The stretch of target that the binder covers is mostly strand, edged by loops. Small and greasy side chains line part of it, acidic ones sit among them, and polar loop residues border one side. The target is the urease accessory protein UreD from Alcanivorax borkumensis, a protein that helps assemble the enzyme urease. The binder is a minibinder of 80 residues. Every structure and every binding outcome described here comes from computation; nothing has been measured at the bench.

Target sequence: MSVEKPVAAGRQNSKATGRHKGWQAKLHMQLECAITGRGMKTVMAELHHYGPLRVQRPFYPEQDTAHIYLLHPPGGVVGGDGLDISITASSQAHGLLTTPGATKFYRSAGQTAHVSQTLTVQAGGTLEWFPQENIFFPGARVQMDTRIDLHGDAHFMGWEISCLGRPVNSEVFHEGKIDARFRISRDRKPLLIERLKVDQPSHLNAASGLRNFPMQAIFVATGSNEELLEQARECIEKQATDMPCGLTLIDDILVMRVLGTRCEKIQALMLPVWQLLRQATLNKPAVIPRIWNT
Starting binder sequence: SKYLELIIEDGDNRNRVYFDEEVMKKGGVNPAESSYEVSSKEVILSFLEKALKDIDPKALKSLKSAVRKSDGKVRLRLRD

Predicted starting complex, target first:
Amino acid sequence: MSVEKPVAAGRQNSKATGRHKGWQAKLHMQLECAITGRGMKTVMAELHHYGPLRVQRPFYPEQDTAHIYLLHPPGGVVGGDGLDISITASSQAHGLLTTPGATKFYRSAGQTAHVSQTLTVQAGGTLEWFPQENIFFPGARVQMDTRIDLHGDAHFMGWEISCLGRPVNSEVFHEGKIDARFRISRDRKPLLIERLKVDQPSHLNAASGLRNFPMQAIFVATGSNEELLEQARECIEKQATDMPCGLTLIDDILVMRVLGTRCEKIQALMLPVWQLLRQATLNKPAVIPRIWNT
Amino acid sequence: SKYLELIIEDGDNRNRVYFDEEVMKKGGVNPAESSYEVSSKEVILSFLEKALKDIDPKALKSLKSAVRKSDGKVRLRLRD
């Protein structure tokens, strides 16, 4: 079984040969702590990338935490494209990563787009991962793997939001294949394994999965406990939402799952839980990225 | 400009922290040196105590613990 190798140093579109080879993008980012006479600041100590992926310069709306925008390819992702993101937060580093807009996965002519996101947090480090939603157009073929590798007392908070079809256009994901995995381990021990797999219409209806909702979200936060789980449930109850929502605790990880139809409503439901847990586990108030309101 | 780089390795974990010239001086390391590198836990713990006690006591506690727990390489070196 031969796999077509990615094209290094960017994407090649070989229309002249009658073959389509997707672009390849790689990003390696290392976040490290710099301690100055004026205090602590997280810096982007290493950044290596190629292909159609950009990273904006870090900014510091809360002084020490680095806020970083990842700019996914503006033309979206098609079959045959590859995206490989590797981000590491070192001891004492604290990064918050987000995207300014949704990532779009277009109809495939037969090839699969591959997305690999590896988020490593060293002992004493903190990483927050809040990308905007992934939109899977009907006919998209995508294999996505998100791995969160924690060491020691590392902290992680983040979400993954998936939208099947374009519900604002009454567009249903009636064809295509999605296999998206979301995994957390600590010290190489698996703690959470989640999978969104849709490769036939019956997978959209399944009671254990999407239950005919076009959107699914998972939010996770380490450093939680039963008391915080109860507080988070009370927070959700006060919102009186009609979206199916469940909260559980696995080890020290609070896990919140939401099904819905609109991204902004899902984010609005998860946001107060993030604010609660950020204050409780990091002793820092949440600073909402301004680009989430554009 | 010159800075110190602290590297702490423990199994598969690798942690780096940087200290600017002001912190370096507080810890007793002269930025004018042409080179500086130490791998002694005792020396590194002493540096951390002097450099951080008045700047960031929380980071001091965390870094001392990481250095003490390390079963691999620790290294404090001058970089440009």

On the target, strand residues E32, C33, A34, I35 and T36 form the middle of the site, with V43, A45 and E46 close by. Loop residues S90, S91 and Q92 lie to one side, and Q122 and A123 are also within reach. In the starting model, the binder's second strand, N13 to F19, does much of the work. Its Y18 pairs backbone to backbone with target C33 and I35, and its R16 forms salt bridges with target E32 and E46. The loop residue D20 follows, then helix 1, and S62 and L63 on helix 3 touch target Q92. Each step below tries one edit on the parent sequence, meaning the best design so far. Guess before reading each answer.

Up, down, or flat: binding after D20N?

Prediction: flat. The starting design stays the parent sequence. D20 sits in the loop after strand 2, where its side chain hydrogen-bonds to the backbone of target G37, its backbone pairs with I35, and it packs against T36. N20 keeps the last two contacts and loses the one to G37. Asparagine is close to aspartate in size, which probably explains why so little changes.

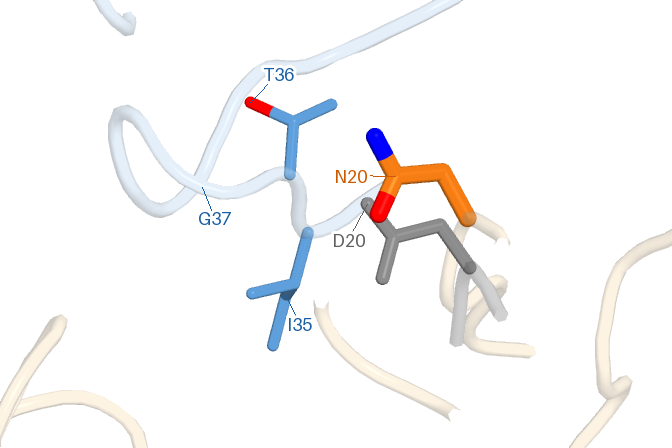
Close-up of D20N, with the old side chain in gray, the new one in orange and target residues I35, T36 and G37 in blue. These views use one predicted model apiece and draw its polar contacts as dashes; the description keeps to bonds found in a majority of the models.

Would the Y18R variant be a stronger or a weaker candidate for binding the target?

Prediction: far stronger, it seems. R18 is carried forward into the parent sequence. Position 18 is in strand 2, facing the middle of the site. Y18 hydrogen-bonds to target E32 and packs on E32, A34 and A45. R18 replaces that with a salt bridge to E32 and packs on A34 and V43, while the backbone pairing with C33 and I35 holds. A positive charge beside an acidic residue is the likely gain. The change also leaves binder E5 close to E32, two negative charges near each other.

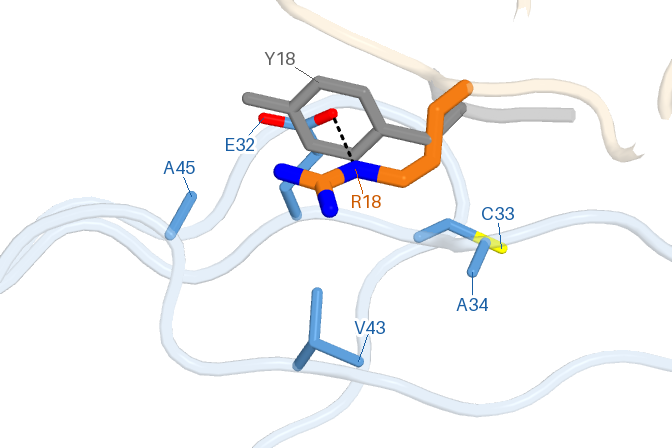
Close-up of Y18R, with target residues E32, C33, A34, V43 and A45.

Is the E5Q variant predicted to be the better binder here?

Prediction: yes, better. Q5 joins R18 in the parent sequence. Position 5 lies in strand 1, near the same target E32. E5 offers it only a like charge; Q5 hydrogen-bonds to it instead. Removing a repulsion and adding a polar contact is a reasonable explanation, since glutamine is nearly the same size as glutamate but carries no charge.

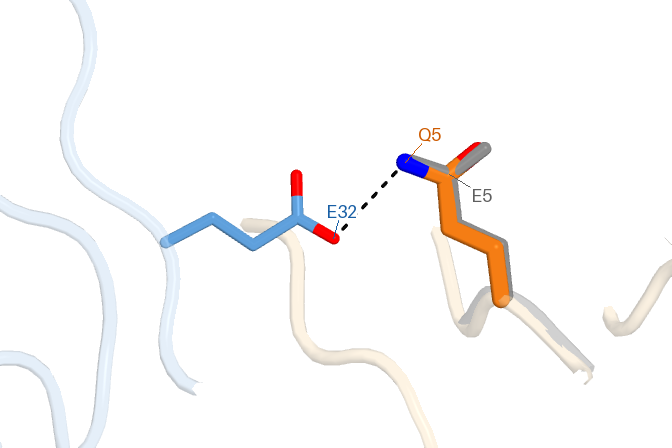
Close-up of E5Q, with target residue E32.

Up, down, or flat: binding after V17W?

Prediction: down. V17 stays. This strand 2 residue packs on target I35. W17 leaves I35, packs on C33 and S91 instead, and hydrogen-bonds to Q92. Around it, binder V23 loses its packing on I35, A59 loses Q92, and the R16 backbone gives up its hydrogen bond to S90, although I55 gains a contact with G37. The large ring seems to win its own contacts at its neighbors' expense.

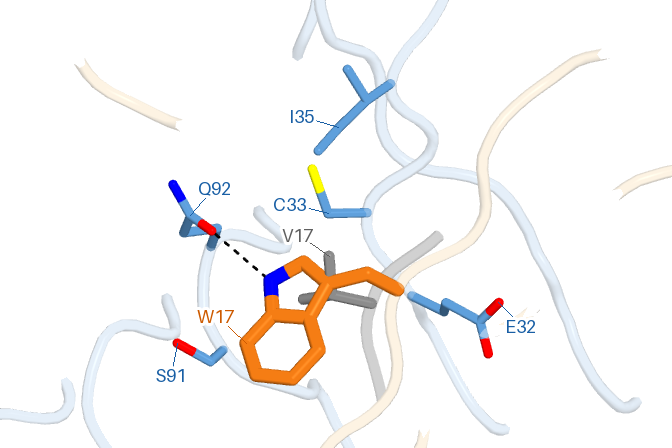
Close-up of V17W, with target residues E32, C33, I35, S91 and Q92.

Would the D20Y variant be a stronger or a weaker candidate for binding the target?

Prediction: far weaker, it seems. D20 stays. Y20 still pairs through its backbone with target I35 and still packs on T36, and it even adds A34. What disappears is at binder R16, which no longer packs on E46 or hydrogen-bonds through its backbone to S90. The contacts only partly account for so large a drop. Bulk may be the trouble, as the similarly sized asparagine was tolerated in this loop.

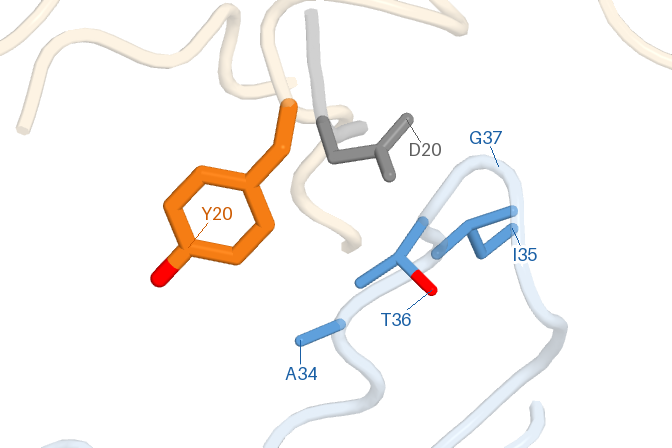
Close-up of D20Y, with target residues A34, I35, T36 and G37.

Is the R18Y variant predicted to be the better binder here?

Prediction: no, far worse. R18 stays. This edit puts the starting tyrosine back, now beside Q5. Y18 hydrogen-bonds to target E32, packs on E32 and A34, and keeps the backbone pairing with C33 and I35, but the salt bridge is gone. Q5 also loses its hydrogen bond to E32, and R16 loses its packing on E46 and its backbone bond to S90. Once more, the likely reason is that an uncharged ring answers the acid less well than arginine does.

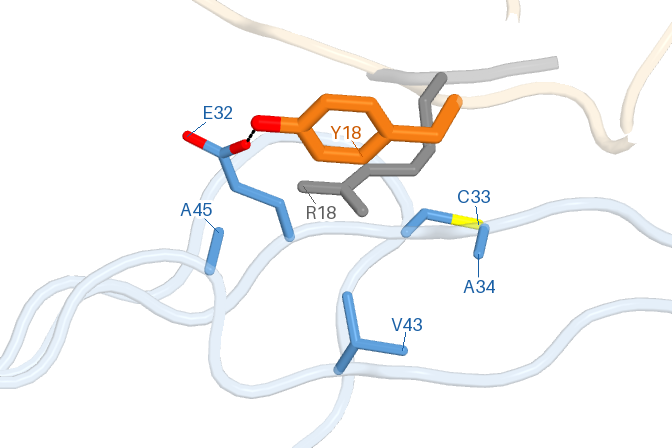
Close-up of R18Y, with target residues E32, C33, A34, V43 and A45.

Up, down, or flat: binding after A59F?

Prediction: down. A59 stays. On helix 3, A59 packs lightly on target Q92. F59 keeps that contact and reaches I35 and M40 as well, and binder D20 regains its hydrogen bond to the backbone of G37. The one listed loss is the R16 backbone hydrogen bond to S90. The contacts do not really explain the result; a crowded fit for the large ring is one possibility.

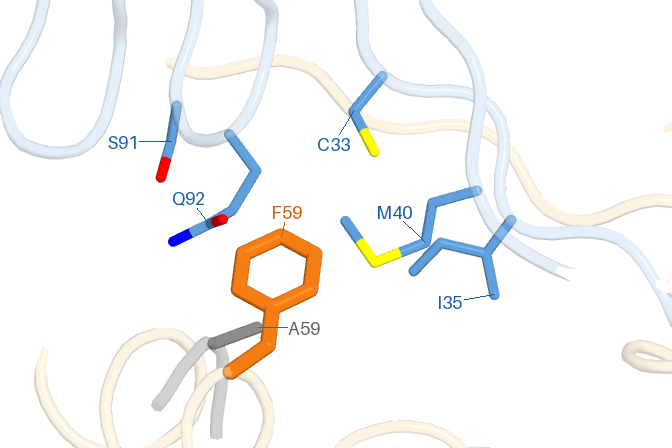
Close-up of A59F, with target residues C33, I35, M40, S91 and Q92.

Would the F19H variant be a stronger or a weaker candidate for binding the target?

Prediction: far weaker, it seems. F19 stays. At the end of strand 2, F19 packs on target I35, and H19 still does. Nearby, binder R16 trades packing on E46 for packing on Q30. With the main contact nominally unchanged, the likely difference is its quality: histidine is more polar than phenylalanine, so it suits greasy isoleucine less well.

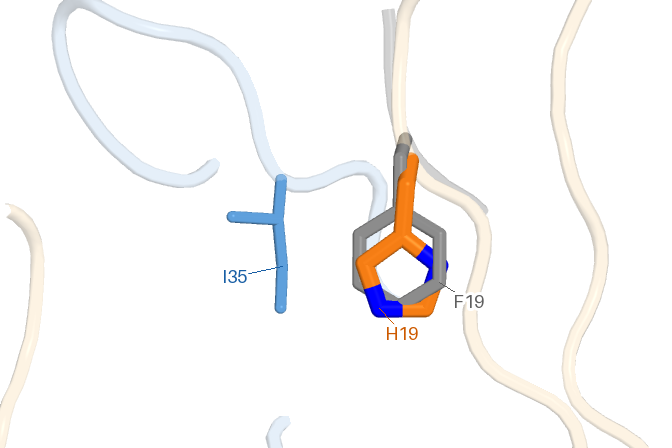
Close-up of F19H, with target residue I35.

Is the L63Y variant predicted to be the better binder here?

Prediction: no, worse. L63 stays. On helix 3, L63 makes only a marginal contact with target S91. Y63 does far more on paper: it packs on I35 and Q92 and hydrogen-bonds to the backbone of S91, while D20 regains the backbone of G37. Against that, A59 loses Q92 and the R16 backbone loses S90. Those losses may matter more than the gains, but the contact list alone does not settle it.

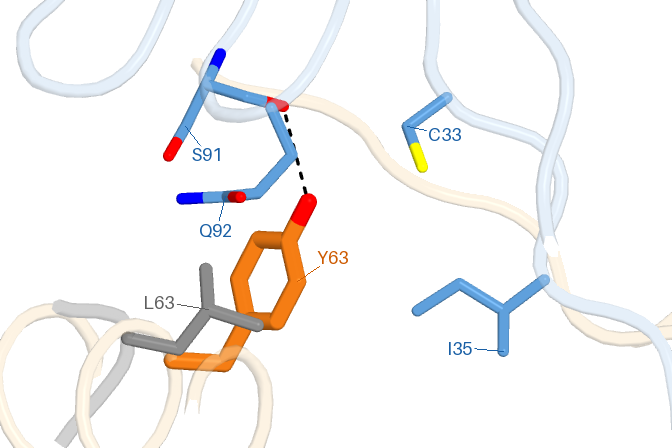
Close-up of L63Y, with target residues C33, I35, S91 and Q92.

Up, down, or flat: binding after A66L?

Prediction: up. L66 joins R18 and Q5 in the parent sequence. Position 66 is further along helix 3, where A66 has no lasting contact with the target. L66 packs on target A123, at the cost of R16's packing on E46. A larger nonpolar side chain meeting a nonpolar alanine is the probable benefit.

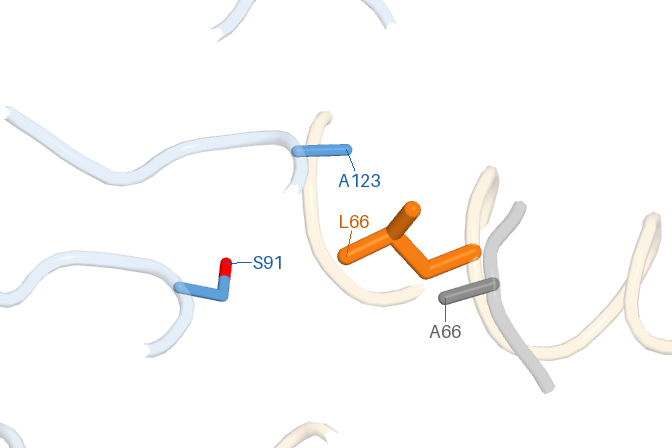
Close-up of A66L, with target residues S91 and A123.

Would the R16F variant be a stronger or a weaker candidate for binding the target?

Prediction: neither; it seems equivalent. R16 stays. In strand 2, R16 forms salt bridges with target E32 and E46, hydrogen-bonds to Q30, packs on E32, and bonds through its backbone to S90. F16 keeps only the packing on E32 and the backbone bond to S90. Losing two salt bridges at so little cost is surprising, and the contacts do not explain it. Perhaps the two that survive do most of the work here.

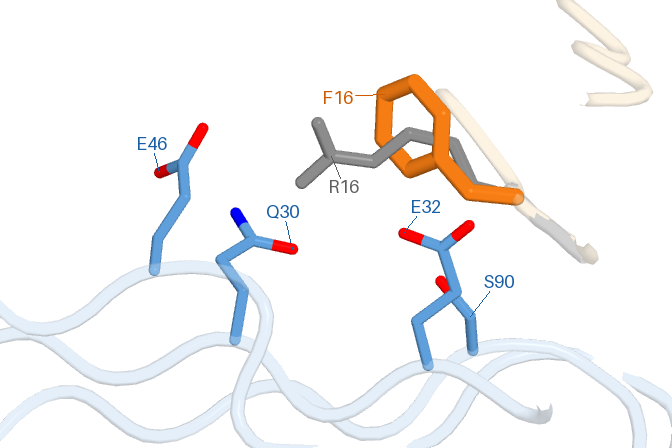
Close-up of R16F, with target residues Q30, E32, E46 and S90.

Is the L63R variant predicted to be the better binder here?

Prediction: no, far worse. L63 stays. Its faint touches on target I35, S91 and Q92 give way to an R63 that packs on Q92 and hydrogen-bonds to it. V17 gains C33, R18 gains V43 and D20 gains the backbone of G37, but N15 loses Q122, V17 loses S91, and the R16 backbone loses S90. Here arginine finds no acidic partner, so its charge probably goes unanswered.

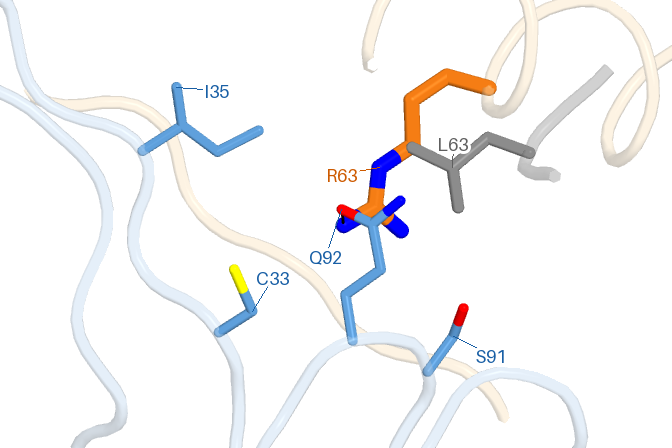
Close-up of L63R, with target residues C33, I35, S91 and Q92.

Up, down, or flat: binding after R18K?

Prediction: far down. R18 stays. K18 keeps the positive charge, the packing on target A34 and the backbone pairing with C33 and I35, and it packs on E32. Yet it forms no salt bridge with E32, and Q5 loses its hydrogen bond there too. Charge alone appears not to be enough; arginine's larger head group, with more hydrogen-bonding capacity, is the likely difference.

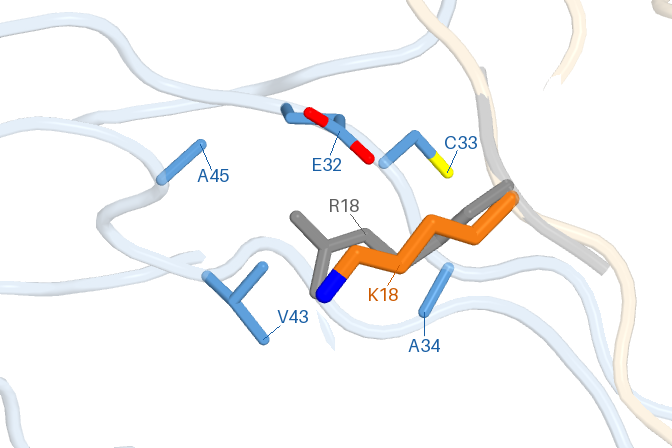
Close-up of R18K, with target residues E32, C33, A34, V43 and A45.

Would the L66W variant be a stronger or a weaker candidate for binding the target?

Prediction: weaker, it seems. L66 stays. W66 gives up target A123 and packs on S91 instead. R18 gains packing on E32, while the R16 backbone loses its hydrogen bond to S90. Swapping a nonpolar neighbor for a polar one is a plausible reason, with the tryptophan perhaps too bulky to settle where leucine does.

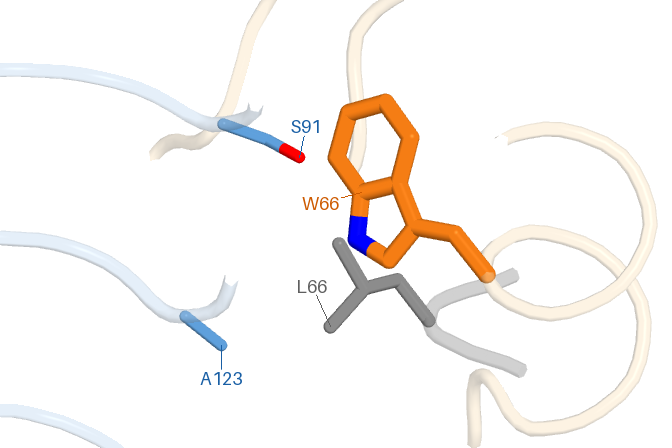
Close-up of L66W, with target residues S91 and A123.

The best design overall is therefore the start plus Y18R, E5Q and A66L, and it is predicted to bind far better than the start.

Final binder sequence: SKYLQLIIEDGDNRNRVRFDEEVMKKGGVNPAESSYEVSSKEVILSFLEKALKDIDPKALKSLKSLVRKSDGKVRLRLRD

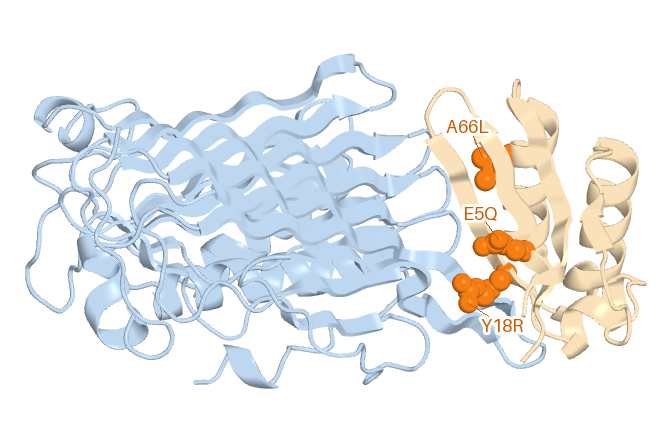
The whole final complex, target in pale blue and binder in pale orange, with the side chains that differ from the start, Q5, R18 and L66, as orange spheres.

What does this target want from a binder? The predictions favor answering target E32 first. Position 18 wants arginine specifically, since tyrosine and lysine both fall far behind, and position 5 does better with neutral glutamine than with another acid. Next comes the greasy patch around I35: keep phenylalanine at 19 and valine at 17, where the one replacement tried at each did worse. At 66, a mid-sized nonpolar side chain suits A123 better than either alanine or tryptophan.

The predictions also favor restraint. Position 20 accepts asparagine but not tyrosine, position 59 prefers alanine to phenylalanine, and position 63 prefers leucine to tyrosine or arginine. Position 16 tolerates phenylalanine, so its salt bridges look less valuable than they appear. Its backbone bond to S90 may matter more: it vanishes in many of the weaker variants, though not all, and it never changes alone, so treat it as a clue. Above all, avoid judging an edit by its new contacts only; several variants here gain contacts and are still predicted to bind worse.